The starting design was a nanobody modelled against the molecular chaperone GrpE from Gammaproteobacteria, with its three CDR loops resting on a patch of the target's strands.

Target sequence: MQPQTKQEIKVPKMYLTILNHLYEIERKVGDLDEFKKITRNIEKIKNAFLLEDGNEISYEDPMGQKFDETRLDLEAHIVGTNTENLEVIDVVKPIIRVKNQLLGRSYVVQRGIVSVESK

Starting nanobody: QVQLVESGGGLVRPGGSLRLSCAASGSTSSIRIMGWYRQAPGKQRELVARILSSGKTTYADSVKGRFTISRDNAKNAVYLQMNSLKPEDTAVYYCNALAYEETFIEYWGQGTQVTVSS

The predicted pose of the binder on its target:
């Protein structure tokens, strides 16, 4: 019986566009000490993305994380021929996830697009 | 589309040096990783060196300490400085680029011959 499919969380496409650009800005400025205050502004903008019913949406940086077939939140391109002990070495797009802390639920709305390499 | 053109190959004696260049043109802002591969007659193509847009580098064990990959972002070019060359370095060297434009696409140059011989 599946009389009730779980409601999909509706995410405006504009939110995904802005979150992806915000991620790129964070990467470009995050390595420069003189821009630390800009990083705080980035976090404030990031935290302003709220959805109905206590749902929140944000991006996550998978750089340096392990990759295997259980990572349903990543879409990976393998660099080289060795497929063991894969690690994220380049992030084209971040993971974008909707979370509801009260309900203990989360959903991936954009898989991270990454390149991985055996370490 | 990305086009890759290698240059700088040639004949050199053991212990000598060569510098390979690879110029990228076209949609170069989409390039994520550039590198050099080589293929000797009768052998499989193998990685020599790779450089990410972040500047991180990876080298094959057989060339560590002898070869250096570098990048000039203003010229959209990568270079392979090859020192202490050995006869086993003889191969066709190919420039390679991994780009992302809605999907991952790999591009290859036509190759440049390096011959290390007495």
């Amino acid at each position: 019986m599946q009389p009730q499919t779980k409601q999909e969380i509706k995410v405006p496409k504009m939110y995904l566009t802005i979150l992806n650009h915000l991620y790129e800005i964070e990467r470009k400025v995050g390595d420069l000490d003189e821009f630390k205050k800009i990083t705080r502004n980035i976090e404030k903008i990031k935290n302003a993305f709220l959805l109905e019913d206590g749902n929140e949406i944000s991006y996550e940086d998978p750089m340096g994380q392990k990759f295997d077939e259980t990572r349903l939140d990543l879409e990976a391109h393998i660099v080289g021929t060795n497929t063991e002990n894969l690690e994220v070495i380049d992030v084209v797009k971040p993971i974008i996830r909707v979370k509801n802390q009260l309900l203990g639920r989360s959903y991936v709305v954009q898989r991270g697009i990454v390149s991985v390499e055996s370490k | 589309q990305v086009q890759l053109v290698e240059s700088g190959g040639g004949l050199v004696r053991p212990g000598g040096s060569l510098r390979l260049s690879c110029a990228a043109s076209g949609s170069t802002s989409s390039i994520r990783i550039m590198g050099w591969y080589r293929q000797a007659p009768g052998k499989q193509r193998e990685l020599v060196a790779r450089i990410l847009s972040s500047g991180k580098t990876t080298y094959a064990d057989s060339v560590k300490g002898r070869f250096t990959i570098s990048r000039d972002n203003a010229k959209n070019a990568v270079y392979l400085q090859m020192n202490s060359l050995k006869p086993e370095d003889t191969a066709v060297y190919y420039c390679n680029a991994l780009a992302y434009e809605e999907t991952f696409i790999e591009y290859w140059g036509q190759g440049t011959q390096v011959t290390v011989s007495s």

Residues are numbered sequentially along each chain, not by an antibody scheme. The nanobody's R32 in CDR1 and R50 in CDR2 formed salt bridges with the target's D90 and E117, and its L52 lay against target I89. From CDR3, L98, Y100 and F104 covered the target's H77, V92 and I113. All structures and binding outcomes described here were computed, not measured. Each round made replacements in the best nanobody so far, the parent, and was judged against it.

The first round made R32->D/S53->G. Besides its salt bridge, R32 had packed against target D90 and V92 and hydrogen-bonded to the V91 backbone, while S53 had grazed D90. The variant ranked lower. G53 made a backbone hydrogen bond to D90 and D32 still met V92, but two carboxylates now stood close together, probably turning attraction into repulsion.

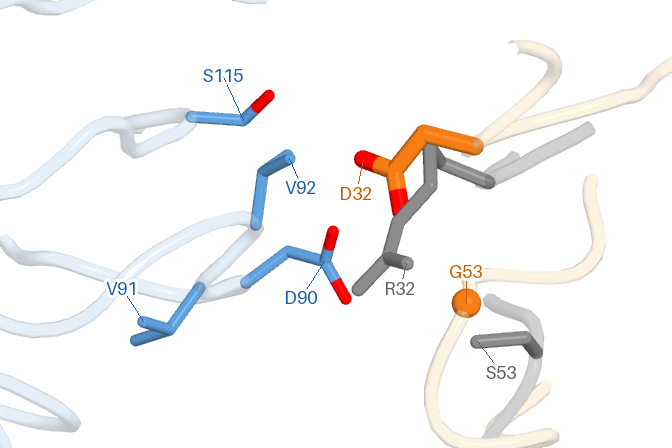
R32->D/S53->G near target D90, V91 and V92, with old side chains in gray, new ones in orange and target residues in blue. Throughout, dashed lines are the polar contacts of just the one model drawn; the text follows the consensus of the predictions, so the two can differ.

R50->S/L98->W/F104->W changed the arginine that met target V79 and E117, the leucine on H77, and the phenylalanine spanning H77, V92 and I113. Binding was predicted to diminish sharply, and the nanobody could not be placed reliably. Serine cannot replace a salt bridge, and two indole rings may have crowded the CDR3 patch.

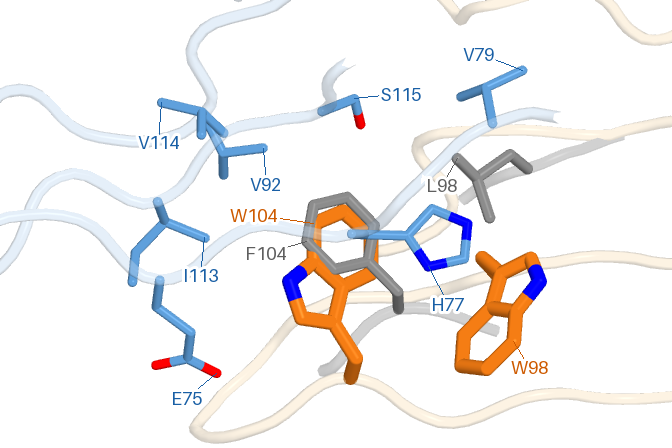
L98->W/F104->W beside target H77, V79, V92 and I113.

Next came R32->P/T58->S, at the partner of target D90 and at a threonine that brushed E117. This design ranked far lower, with no dependable binding mode. Proline lacks arginine's charge and hydrogen-bond donors and restricts the backbone, making it the likelier culprit.

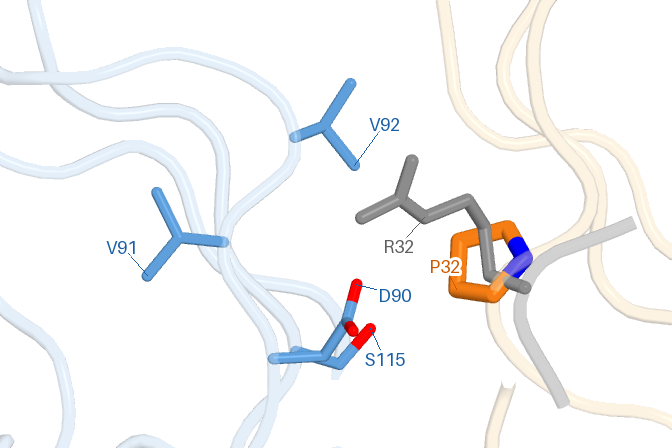
R32->P with target D90, V91 and V92.

M34->T/S54->D/T57->I involved three residues with no steady contact with GrpE. Together the replacements were predicted to improve binding, and the variant became the parent. The new side chains made no steady contact either, so the interface did not explain the gain.

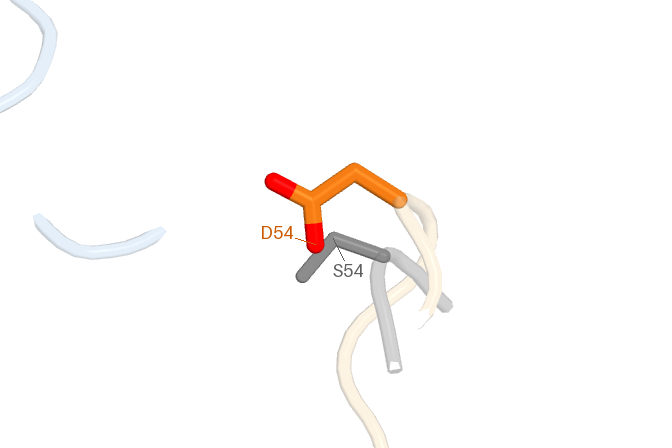
S54->D, with no target residue near enough to be drawn.

In R32->L/R50->T, the old residues supplied the salt bridges to target D90 and E117. The pair was predicted to impair binding severely, and the pose became uncertain. Neither leucine nor threonine offers a positive charge, which presumably left both acids without partners.

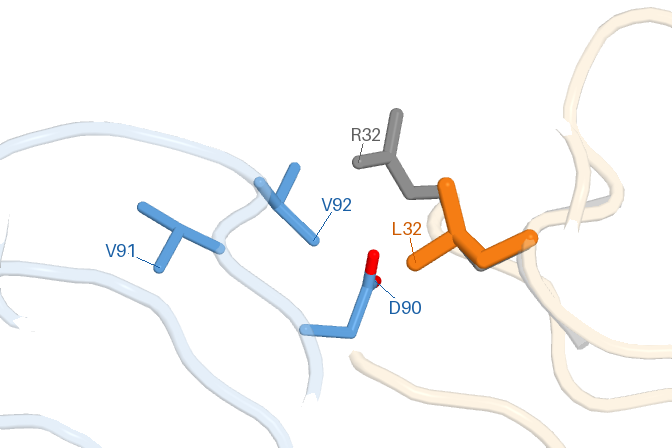
R32->L by target D90, V91 and V92, with the variant laid onto the parent's pose.

S30->G/E106->Y altered a CDR1 serine and a CDR3 glutamate, neither in regular contact with the target. The result ranked higher and was carried forward. G30 made no lasting contact, but Y106 packed against target H77 and hydrogen-bonded to it, while the nanobody's F104 gave up a contact with target V114. Tyrosine can offer a histidine both a flat ring and a polar group, a plausible source of the gain, although it was not tested alone.

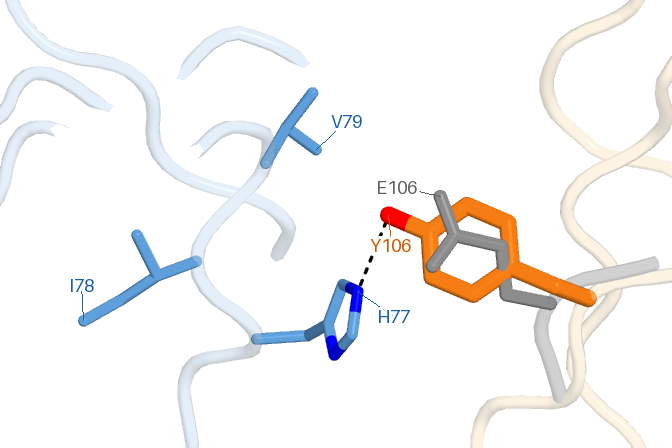
E106->Y beside target H77, I78 and V79.

The following round combined R32->N/L52->S/S53->F. In this parent, R32 and S53 both bonded to target D90, and L52 lightly touched I89. A steep drop in binding was predicted, and no trustworthy complex emerged. Asparagine is short and neutral and phenylalanine has no hydroxyl, so D90 probably lost both partners at once.

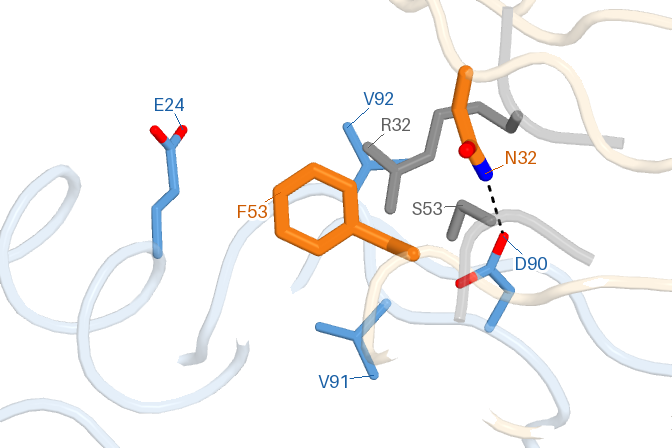
R32->N/S53->F with target E24, D90, V91 and V92.

L52->Y/L98->M exchanged two leucines, one skimming target I89 and the other packed on H77. These replacements were predicted to diminish binding. Y52 actually added contacts, packing on I89 and hydrogen-bonding to E117, whereas M98 only brushed H77, V79 and S115. Looser packing by the flexible methionine may have outweighed those additions.

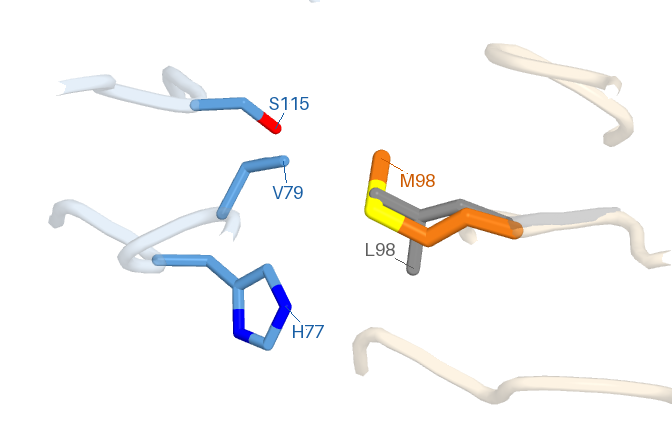
L98->M among target H77, V79 and S115.

Y100->W/F104->M addressed the two rings that shared target V92 and I113, with F104 also reaching H77. The variant fell far down the ranking and lacked a well-defined pose. Both new side chains were largely nonpolar, suggesting that this patch needed a particular shape as well as hydrophobicity.

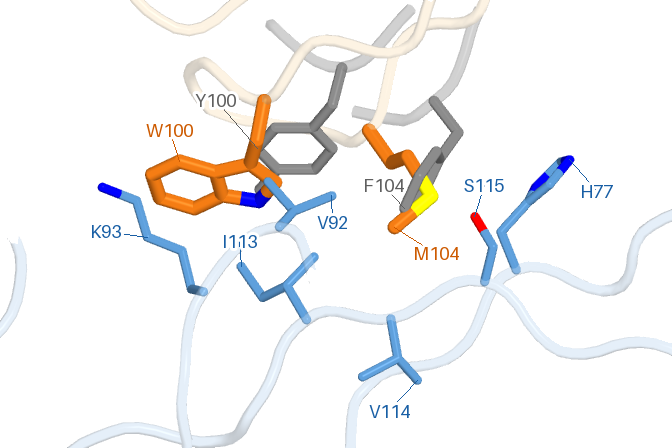
Y100->W/F104->M over target H77, V92 and I113.

L52->M/Y100->H/Y106->E changed residues facing, respectively, target I89, the V92 and I113 pair, and H77. It ranked below the parent. M52 packed on I89, H100 kept both valine and isoleucine contacts, and E106 hydrogen-bonded to H77 without packing on it. Elsewhere, the nanobody's I33 took over packing on target D90 from R32, and its F104 reached target V114 and S115. Losing the ring beside H77 may have contributed to the decline.

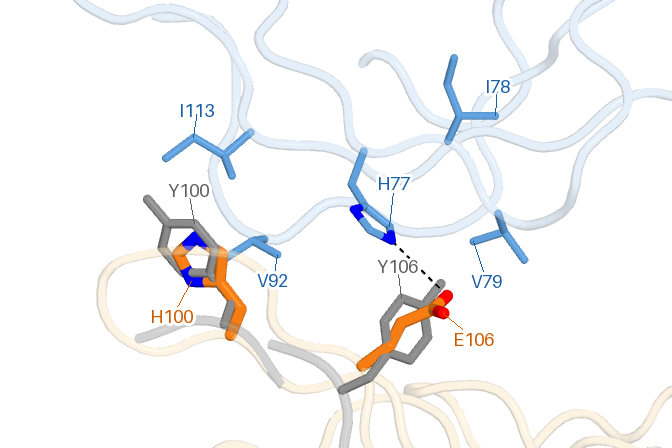
Y100->H/Y106->E with target H77, V79, V92 and I113.

R32->Q/Y100->W replaced the arginine on target D90 and the tyrosine on V92 and I113. Predicted binding was greatly impaired, and the model settled on no convincing arrangement. Both old residues had leaned on V92, so removing a charge and enlarging a ring may have disturbed that spot from both sides.

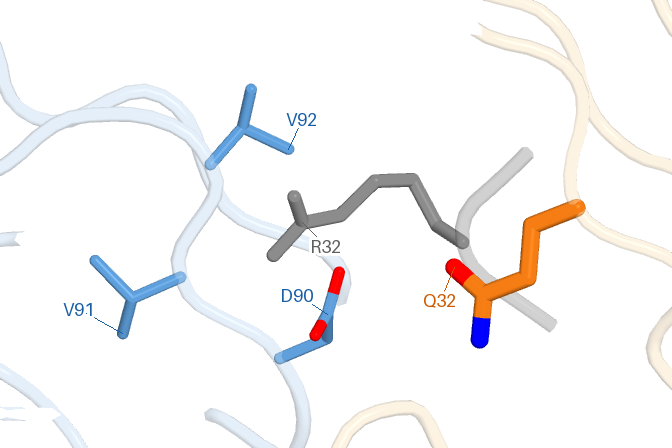
R32->Q near target D90, V91 and V92, with the variant overlaid on the parent's pose.

With F104->G/Y106->A, the round concerned two rings packed against target H77, the first also covering V92 and I113. The design ranked much lower, and its position on GrpE was unresolved. Glycine and alanine leave almost nothing to pack, so much of the CDR3 contact surface was probably gone.

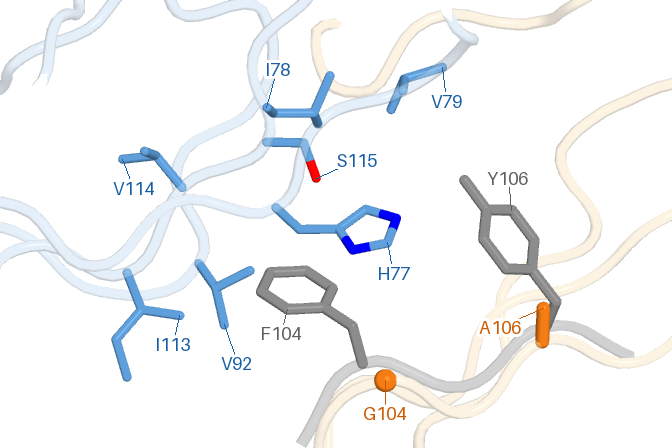
F104->G/Y106->A by target H77, V92 and I113, superimposed on the parent's pose.

R32->Q/L52->F/D54->S changed the partner of target D90 and two residues that grazed I89 and M63. The combination was predicted to impair binding, though a pose survived. F52 packed on target I89 and D90, and S54 brushed target R27. Q32 retained only the V92 contact, and the nanobody's S53 lost its hydrogen bond to D90. Extra nonpolar packing apparently could not make up for the missing polar bonds.

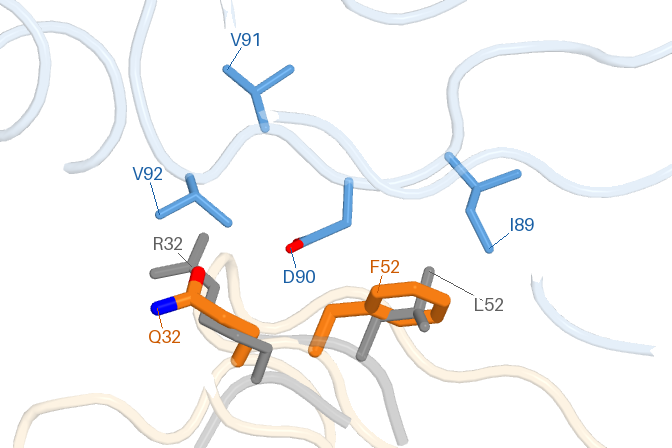
R32->Q/L52->F with target I89, D90, V91 and V92.

In D54->L/Y106->F, the aspartate had lain at the edge of target M63, and the tyrosine had packed on and bonded to H77. Binding was predicted to diminish markedly. L54 packed on target R27, F106 hardly reached H77, and the nanobody's F104 regained target V114. The tyrosine hydroxyl may have held the ring in place, but trading an acid for leucine near an arginine could also have been costly.

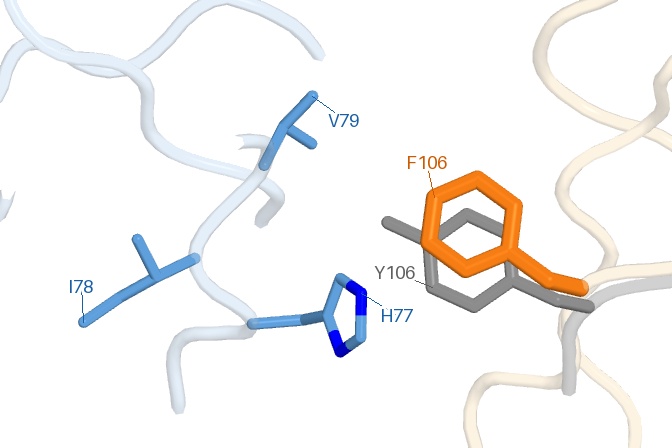
Y106->F next to target H77, I78 and V79.

I33->V/Y106->E paired a residue lightly touching target V79 and I89 with the tyrosine on H77. It ranked far below the parent. V33 packed on target D90, and the nanobody's F104 met target V114 and S115. E106 again bonded to H77 without packing, suggesting that a hydrogen bond alone was insufficient. The contacts did not explain why this loss exceeded the earlier one involving Y106->E.

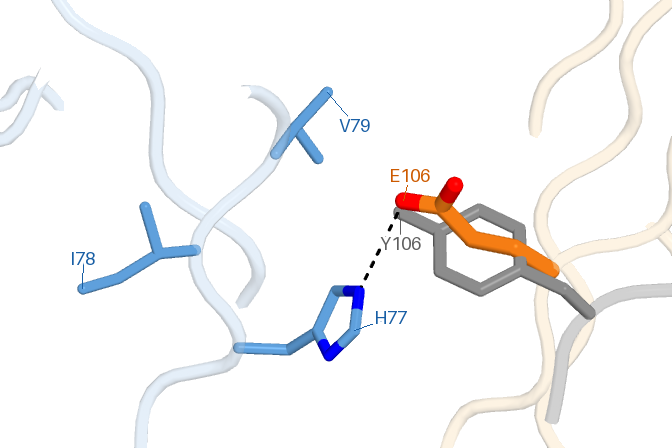
Y106->E alongside target H77, I78 and V79.

Y100->E/F104->K/Y106->T replaced all three CDR3 rings lying over target H77, V92 and I113. A large loss of binding was predicted, with no credible docking geometry. Charged groups are costly to bury against valine and isoleucine, and threonine was probably too short to cover H77.

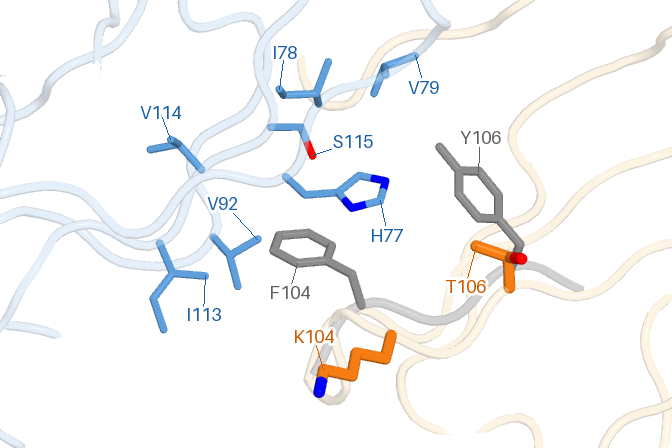
F104->K/Y106->T near target H77, V92 and I113, with the variant placed on the parent's pose.

S53->Y/K56->R changed a serine hydrogen-bonded to target D90 and a lysine without a steady partner. The two were predicted to boost binding and were kept in the new parent. Y53 gave up the hydrogen bond and only grazed target E24 and D90, while R56 bonded to the backbone of target I89. Arginine's long reach and multiple donors suit a backbone carbonyl and may account for the gain, though the replacements were not separated.

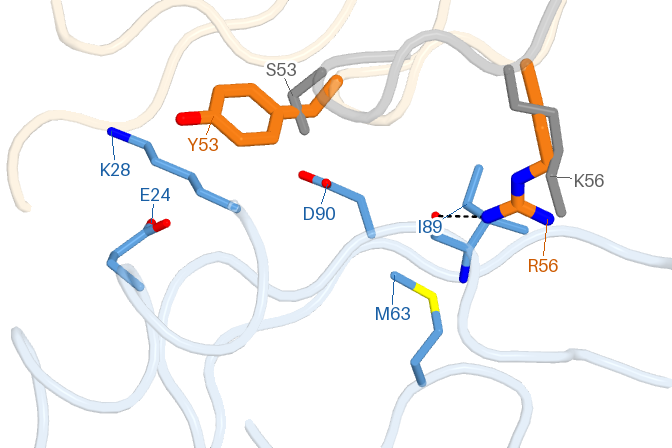
S53->Y/K56->R with target E24, I89 and D90.

R50->K/Y100->F made conservative changes to the partner of target E117 and the ring on V92 and I113. The variant ranked far lower. K50 formed no salt bridge and merely brushed target I89, and F100 kept I113 but lost V92. Positive charge and aromaticity were both preserved, so the precise reach and shape of the original side chains probably mattered.

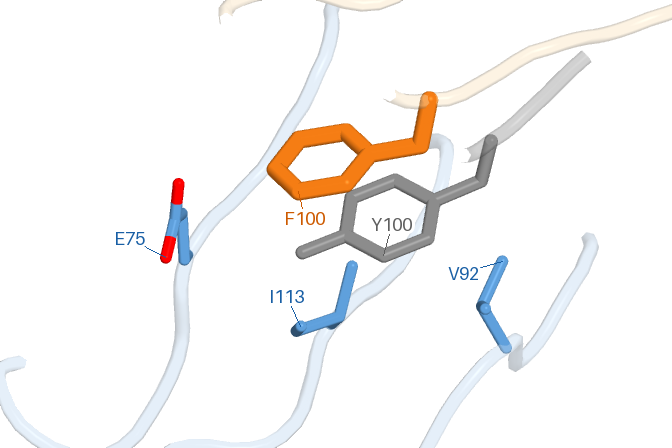
Y100->F beside target E75, V92 and I113.

The best design overall was therefore the one carrying S30->G/M34->T/S53->Y/S54->D/K56->R/T57->I/E106->Y. It ranked far higher than the start, and its interface was predicted with confidence.

Final nanobody: QVQLVESGGGLVRPGGSLRLSCAASGSTSGIRITGWYRQAPGKQRELVARILYDGRITYADSVKGRFTISRDNAKNAVYLQMNSLKPEDTAVYYCNALAYEETFIYYWGQGTQVTVSS

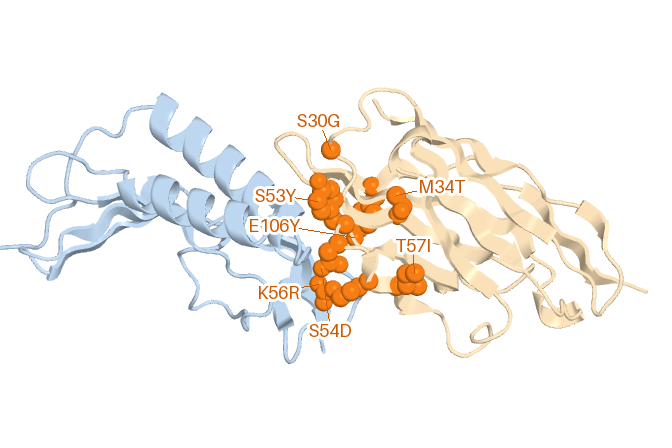
The final complex, with GrpE in pale blue, the nanobody in pale orange and the side chains that differ from the start as orange spheres.

The predictions favored a binder that met GrpE's acidic residues with arginines: R32 for target D90 and the V91 backbone, and R50 for target E117. They favored the nanobody's Y100 and F104 as aromatic cover for target V92 and I113, and its L98, F104 and Y106 around target H77, where tyrosine supplied both packing and a hydrogen bond. At target I89, the preferred design combined packing by L52 with a backbone hydrogen bond from R56.

They disfavored an acid facing D90, neutral replacements for either salt-bridging arginine, and charged, tiny or oversized side chains on the CDR3 patch. Larger residues at nanobody position 52 added contacts without yielding a better design, and even lysine at 50 with phenylalanine at 100 fared poorly. Because every round combined replacements, these preferences are inferences. All the predicted gains came from leaving the original main contacts in place and changing the positions around them.